Biochemist: The target is a sulfur transfer protein from Methanolobus, involved in thiamine biosynthesis, and the binder is an antibody Fv.

Target, possibly a single domain: MNVILPNGDIQELAMGPLTVVELLQHLGISLGEVLVSKNKCIIPEDSILENGDNVRIMQVIFGG

Starting design: VH: QVQLQESGPGLVKPSETLSLTCAVSGYSISSGYHWGWIRQPPGKGLEWIGSIYRGEYLFYNPSLKSRVTISVDTSKNQFSLKLSSVTAADTAVYYCAGFTLPEWTPHNWGQGTLVTVSS VL: QSVLTQPPSVSAAPGQKVTISCSGSSSTIEISGVSWYQQLPGTAPKLLIYDDNKRASGIPDRFSGSKSGTSATLGITGLQTGDEADYYCGTRDTRDNLVFGGGTKLEIK

Folding the sequences together gives this model.
């Protein structure tokens, strides 16, 4: 899968299938600090990511 | 048809807080999930200020983020902008917008409201 | 300096065609969809093109968008005097900021 990290780095990862939570754990990223999109759609943390997916991990400010 | 309309004071004193509200009609604000603000200083280009996703997740222009608050009031079908500690550099036309996924494209724009920062 | 670079102005005669360029980088245009906006004098911007080449609802097919590498292009054919406006490109960078080009003034001579 191709992953855009919160710092803006782009990585190709040979991982999947796995959940968003599992990917974030692998990357050392806190769940409460980000939103994740799969193929340009924002998805919940229990969603499945597959090899070949385009993933963006977006740093957010929690509040509203 | 979705319509957005900005409202708020057109004149703000330096160091005070600029406060604007966007009223959304023809569409439930909770259905769209993604709302935000863009500004344009007179005679200049467009600058994204920030947006709020699902009333909960905030995305801010890093150059402004310490001064920006965006919030949603679903009971009034409105969302708002507060920009603190304003200077003359904050004089601009302020647009509210509805952003579409997947690319967060500002598809629906308000008419814009000029806010002048002056003593 | 804008993150996305556009020419300050372009000009053409009625009925001709024009292209407006938008130069970005591997952290903007190459990784995110490009949008184009028309701003008539005294009005809010209007979305013309999104996701590189898709026309917004109600936009005639004489407006087109394309992308190659780190550059995007807005094409306008059959130019009309009502097309005289400022045109902006926009995209999302790798840090999820929405960024715009500096704008291009289209003059119809």
């Amino acid at each position: 899968m191709n992953v855009i990290l919160p710092n803006g780095d782009i990585q190709e990862l040979a991982m999947g299938p796995l959940t968003v939570v599992e990917l974030l754990q692998h990357l050392g990223i806190s769940l409460g600090e980000v939103l994740v999109s799969k193929n340009k759609c924002i998805i919940p943390e229990d969603s499945i990511l597959e090899n070949g997916d385009n993933v963006r991990i977006m740093q957010v400010i929690f509040g509203g | 048809q979705v319509q957005l309309q900005e409202s708020g004071p057109g004149l703000v004193k330096p160091s005070e807080t600029l406060s604007l509200t966007c009223a959304v009609s023809g569409y439930s604000i909770s259905s769209g999930y993604h709302w935000g603000w863009i500004r344009q200083p007179p005679g200049k280009g467009l600058e994204w200020i920030g947006s709020i996703y699902r009333g909960e997740y905030l995305f801010y222009n890093p150059s402004l983020k310490s001064r920006v608050t965006i919030s949603v009031d679903t009971s009034k079908n409105q969302f708002s902008l507060k920009l603190s500690s304003v200077t003359a550099a904050d004089t601009a036309v302020y647009y509210c917008a509805g952003f579409t996924l997947p690319e967060w494209t500002p598809h629906n724009w308000g008419q814009g409201t000029l806010v002048t920062v002056s003593s | 300096q804008s993150v996305l670079t556009q020419p300050p102005s372009v000009s053409a005669a009625p009925g001709q065609k024009v292209t407006i360029s938008c130069s970005g980088s591997s952290s903007t245009i190459e990784i995110s969809g490009v949008s184009w906006y028309q701003q008539l004098p005294g009005t809010a911007p209007k979305l013309l093109i999104y996701d590189d080449n898709k026309r917004a609802s109600g936009i005639p097919d004489r407006f087109s968008g394309s992308k190659s590498g780190t550059s995007a292009t807005l094409g306008i054919t059959g130019l009309q005097t009502g097309d005289e406006a400022d045109y902006y490109c926009g995209t999302r960078d790798t840090r999820d900021n929405l960024v715009f080009g500096g704008g291009t003034k289209l003059e119809i001579k």

Where is the site?

Structural biologist: It spans strand residues such as I4, L35, R56 and M58, loops around N7 and K40, and the tail from V60 to G64. Target residues have no prefix, while H: and L: mark the heavy and light chains, each numbered sequentially. All structures and binding outcomes here are computed predictions, not measurements.

Biochemist: Is H:I52L + H:E103T an upgrade?

Structural biologist: No, a predicted downgrade. H:I52 has no stable target contact, while H:E103 in CDR-H3 forms a salt bridge with K40. Threonine cannot supply that charge, but the variant's pose is uncertain and neither swap can be singled out.

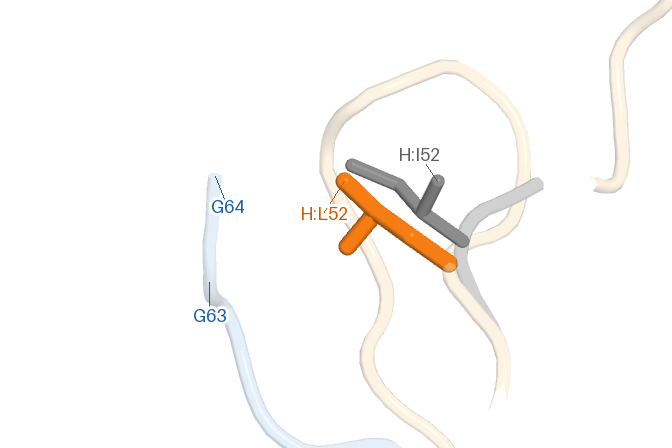
H:I52L near target G63 and G64, with the old side chain gray, the new one orange and target residues blue. These views use one predicted model apiece and draw its polar contacts as dashes; the description keeps to bonds found in a majority of the models.

Biochemist: Does H:Y53F weaken the interaction?

Structural biologist: Yes, it is predicted to. H:Y53 in CDR-H2 rests against hydrophobic L35 and I42. Phenylalanine keeps the ring, so the hydroxyl seems to matter, though without a reliable pose I cannot say why.

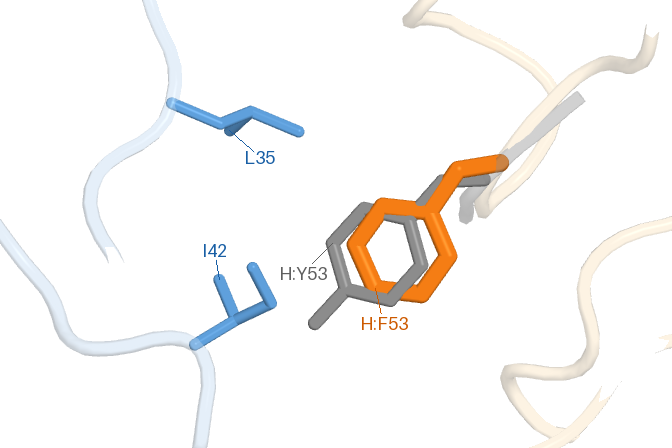
H:Y53F with target L35 and I42.

Biochemist: Does L:D93Y + L:R95Y improve binding?

Structural biologist: No, predicted binding gets worse. In CDR-L3, L:D93 makes a backbone hydrogen bond to R56, and L:R95 lies against N7 and hydrogen-bonds to its backbone. Bulky rings may disturb this polar arrangement, but the variant cannot be placed with confidence.

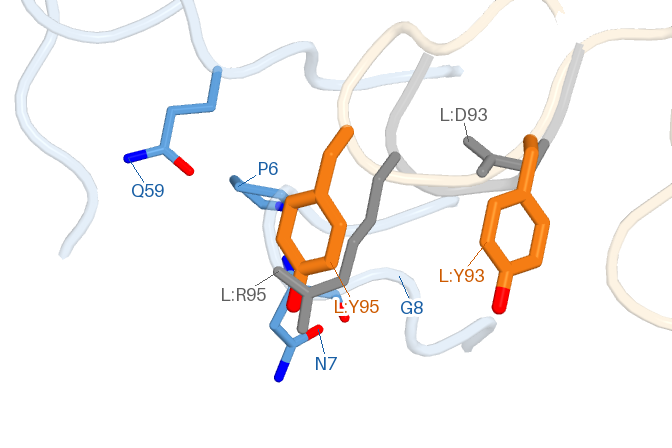
L:D93Y + L:R95Y overlaid on the earlier design's pose, with target P6, N7, G8 and Q59.

Biochemist: Would ordering H:E56R + L:A56P give me a better binder?

Structural biologist: No, the expectation is an equivalent one. H:E56 hydrogen-bonds to G63 backbone to backbone, and arginine keeps that bond, which may be why reversing the charge is tolerated. Light-chain position 56 has no steady contact either way.

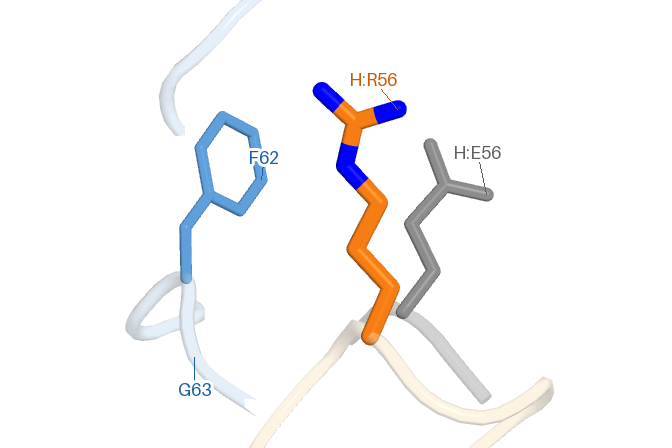
H:E56R with target F62 and G63.

Biochemist: Is L:T94R + L:R95K worth pursuing?

Structural biologist: Not for binding, which is predicted to be about the same. L:T94 touches I4, G8 and I10, and L:R95 holds N7. The variant's pose is too uncertain to show what replaces those contacts, so we keep the starting design.

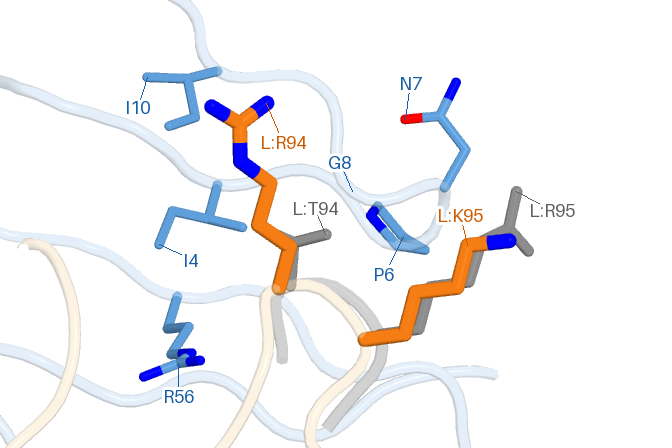
L:T94R + L:R95K with target I4, P6, N7, G8, I10 and R56.

Biochemist: Is H:Y53F + L:S32F an upgrade?

Structural biologist: No, it is modelled as a downgrade, with no dependable pose. L:S32 in CDR-L1 hydrogen-bonds to R56, which a phenylalanine side chain cannot do. However, H:Y53F is unfavorable alone and could account for the result.

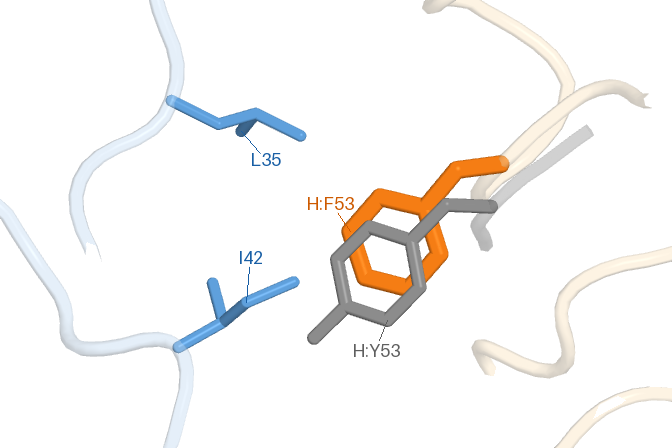
H:Y53F with target L35 and I42.

Biochemist: Does H:L58A + L:S32D weaken the interaction?

Structural biologist: No, the predicted interaction tightens greatly, and this becomes the baseline. Aspartate turns the hydrogen bond to R56 into a salt bridge. In CDR-H2, alanine keeps the backbone bond to I61 and trades leucine's packing against I61 and G63 for contact with G64.

New contacts also form between H:F59 and M58, H:Y60 and G64, and framework H:K65 and I61. The smaller side chain may let the tail settle closer, though this trial cannot divide the credit between the swaps.

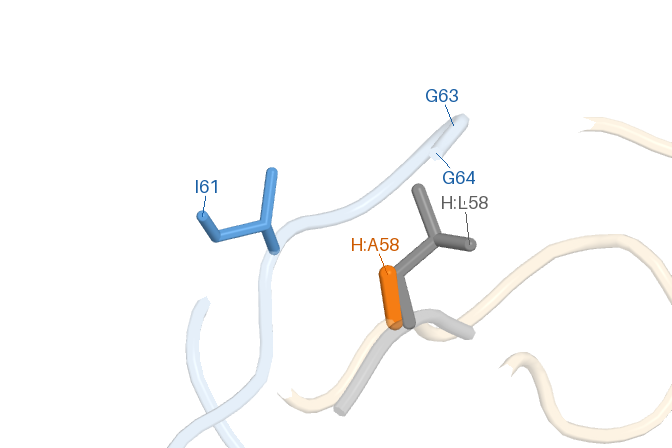
H:L58A with target I61, G63 and G64.

Biochemist: Does H:E103D improve binding?

Structural biologist: No, it's computed to be roughly neutral. In the new baseline H:E103 no longer holds K40 steadily, and the shorter aspartate finds no partner either. H:P102 loses its contact with K40 at no evident cost.

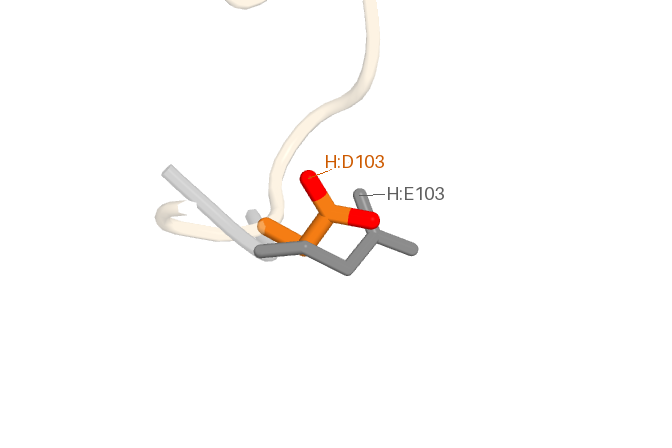
H:E103D, with no target residue close enough to draw.

Biochemist: Would ordering H:E56R + L:R95Q give me a better binder than the baseline?

Structural biologist: No, a worse one is predicted. The backbone bond to G63 survives, but glutamine, while still touching N7, loses the hydrogen bond to it. H:A58 and H:Y60 also lose G64. Since H:E56R was tolerated in an earlier pair, I suspect L:R95Q, but it isn't isolated.

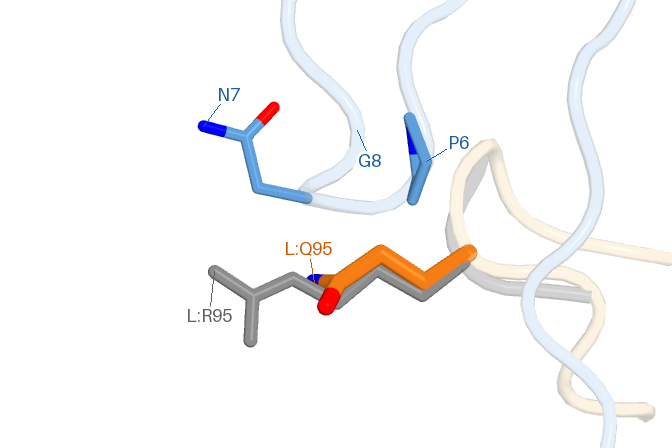
L:R95Q with target P6, N7 and G8.

Biochemist: Is L:I31V + L:D51Y worth pursuing?

Structural biologist: No, it is expected to bind worse. L:I31 in CDR-L1 sits against I10, which the shorter valine hardly reaches. In CDR-L2, L:D51 only grazes K40, whereas tyrosine packs against it and forms a hydrogen bond. Losing hydrophobic contact or negative charge may outweigh that gain.

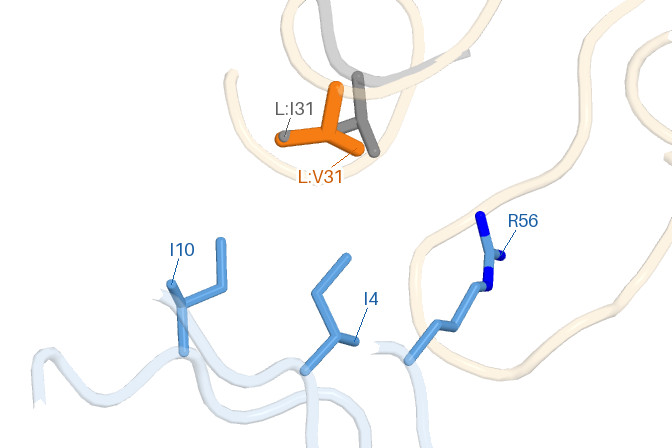
L:I31V with target I4, I10 and R56.

Biochemist: Is H:F99I + H:P102K an upgrade?

Structural biologist: Yes, a predicted upgrade, and both swaps enter the baseline. In CDR-H3, position 99 has no stable contact before or after, and lysine at 102 lies against K40 as proline did. The contacts don't explain the gain, though the loop may adopt a more suitable shape.

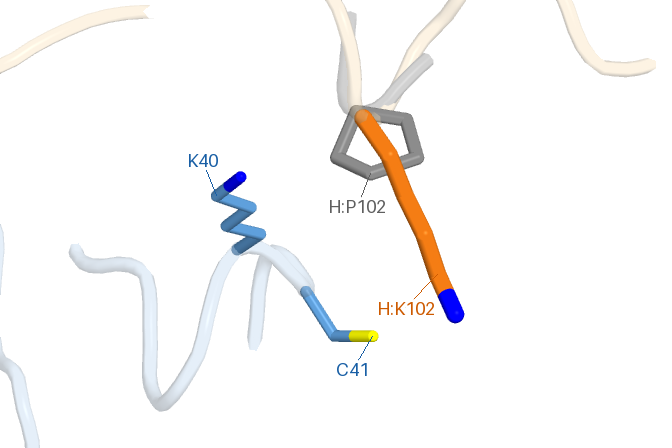
H:P102K with target K40 and C41.

Biochemist: Does H:Y53M + L:R95G weaken the interaction?

Structural biologist: Yes, according to the prediction. Methionine keeps I42 but loses the tyrosine's contact with L35. Glycine gives up N7 and merely brushes P6 and G8. Both swaps remove packing, so either could be responsible.

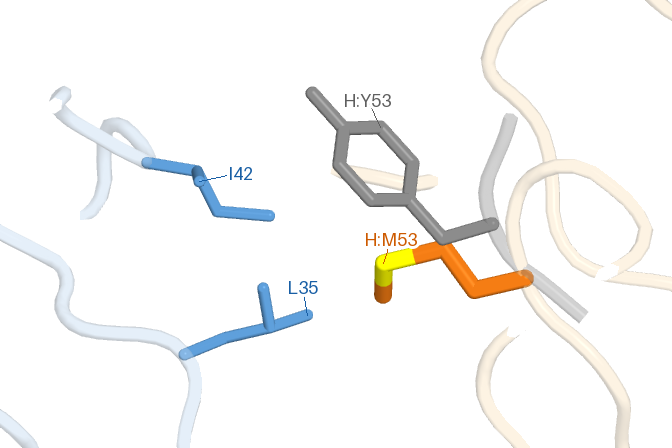
H:Y53M with target L35 and I42.

Biochemist: Does H:F59Y improve binding?

Structural biologist: No, it makes predicted binding worse. H:F59 in CDR-H2 nestles against M58 and V60, while tyrosine makes only glancing contact with Q59 and V60. The added hydroxyl probably fits this hydrophobic patch poorly and displaces the ring.

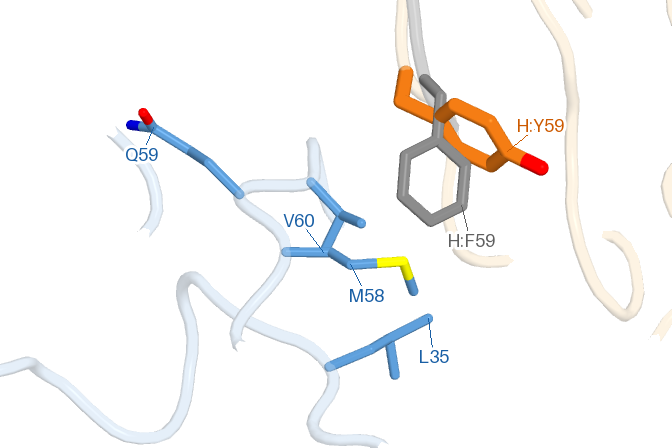
H:F59Y with target L35, M58, Q59 and V60.

Biochemist: Would ordering H:L101E give me a better binder?

Structural biologist: Yes, a better one is predicted, and it becomes the baseline. H:L101 in CDR-H3 scarcely meets K40, and glutamate has no steady contact. Replacing a little-used hydrophobic group with an acid near that lysine might help, but no direct interaction explains the gain.

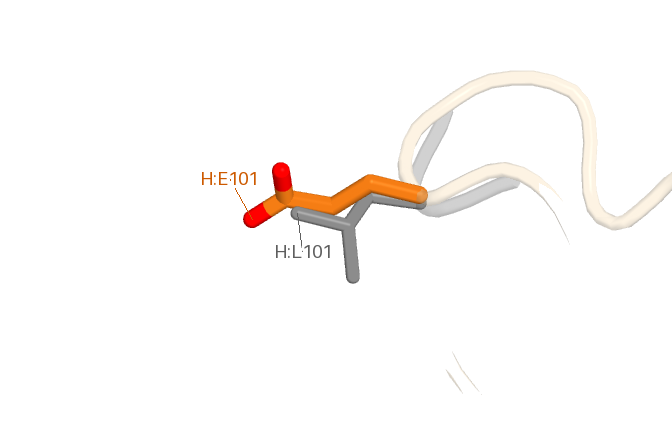
H:L101E, with no target residue close enough to draw.

Biochemist: Is H:T100D worth pursuing?

Structural biologist: Not for binding, which is essentially unchanged in the prediction. Neither residue at this CDR-H3 position engages the target. H:E103 regains its salt bridge with K40, apparently without net benefit, so the baseline stays.

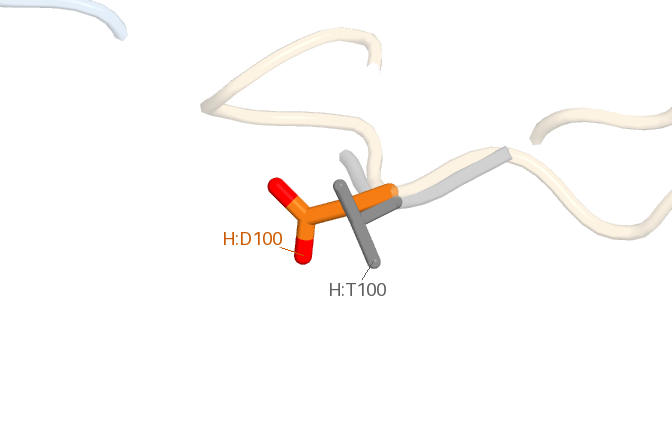
H:T100D, with no target residue near enough to show.

Biochemist: Is H:T100D + L:T28N an upgrade?

Structural biologist: No, more of a predicted sidegrade. The bridge from H:E103 to K40 appears again, and neither swapped position, including 28 in CDR-L1, makes steady contact before or after.

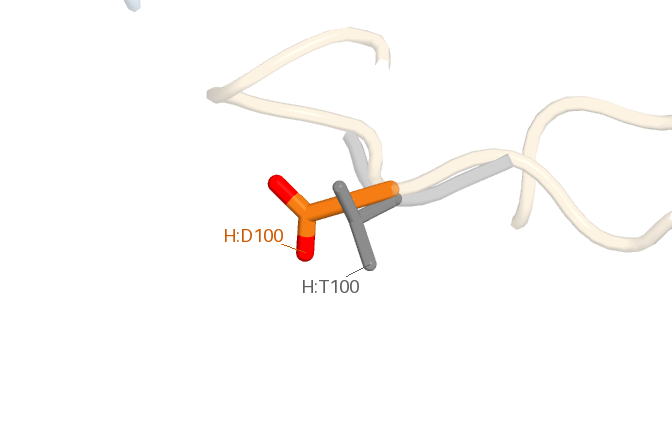
H:T100D, with no target residue within drawing range.

Biochemist: Does L:D32P weaken the interaction?

Structural biologist: Yes, the predicted interaction is far weaker. Proline loses the salt bridge to R56 and has no stable contact of its own. A new bridge from L:D51 to K40 doesn't compensate. This suggests that the acid at 32 matters greatly, although proline may also distort CDR-L1.

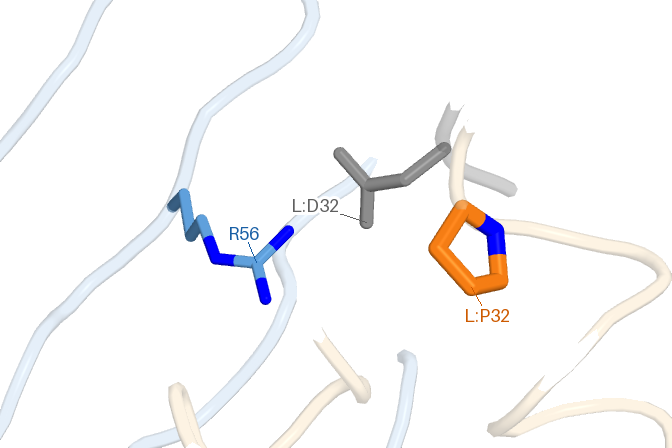
L:D32P with target R56.

Biochemist: Which design is best overall?

Structural biologist: The one carrying H:L58A + H:F99I + H:L101E + H:P102K + L:S32D. It is predicted to bind far better than the start, with a confidently modelled interface.

Its sequence is: VH: QVQLQESGPGLVKPSETLSLTCAVSGYSISSGYHWGWIRQPPGKGLEWIGSIYRGEYAFYNPSLKSRVTISVDTSKNQFSLKLSSVTAADTAVYYCAGITEKEWTPHNWGQGTLVTVSS VL: QSVLTQPPSVSAAPGQKVTISCSGSSSTIEIDGVSWYQQLPGTAPKLLIYDDNKRASGIPDRFSGSKSGTSATLGITGLQTGDEADYYCGTRDTRDNLVFGGGTKLEIK

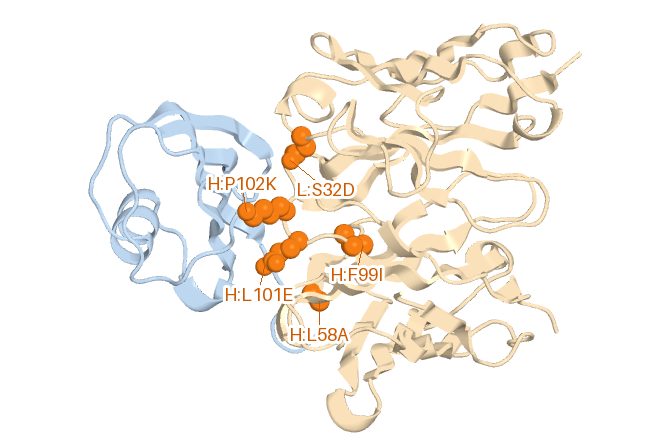
The whole final complex, with the target pale blue, the binder pale orange and side chains that differ from the start as orange spheres.

Biochemist: What does this target want from a binder?

Structural biologist: The predictions favor acids around R56, where L:D32 and L:D96 form salt bridges and L:D93 adds a backbone hydrogen bond. They also favor hydrophobic cover: H:Y53 on L35 and I42, H:F59 on M58 and V60, and L:I31 on I10, with H:Y57 and H:W104 adding aromatic contacts.

The tail is held by backbone bonds from H:E56 and H:A58 and by H:Y60, and a small side chain at H:58 appears to suit it. L:R95 is worth keeping against N7. In CDR-H3, the modelled gains come with H:E101 and the pair H:I99 and H:K102, for unclear reasons.

The predictions argue against proline at L:32, removing the hydroxyl of H:Y53 or adding one to H:F59. Nor do they reward chasing K40, since no variant that gains a bond to it comes out ahead.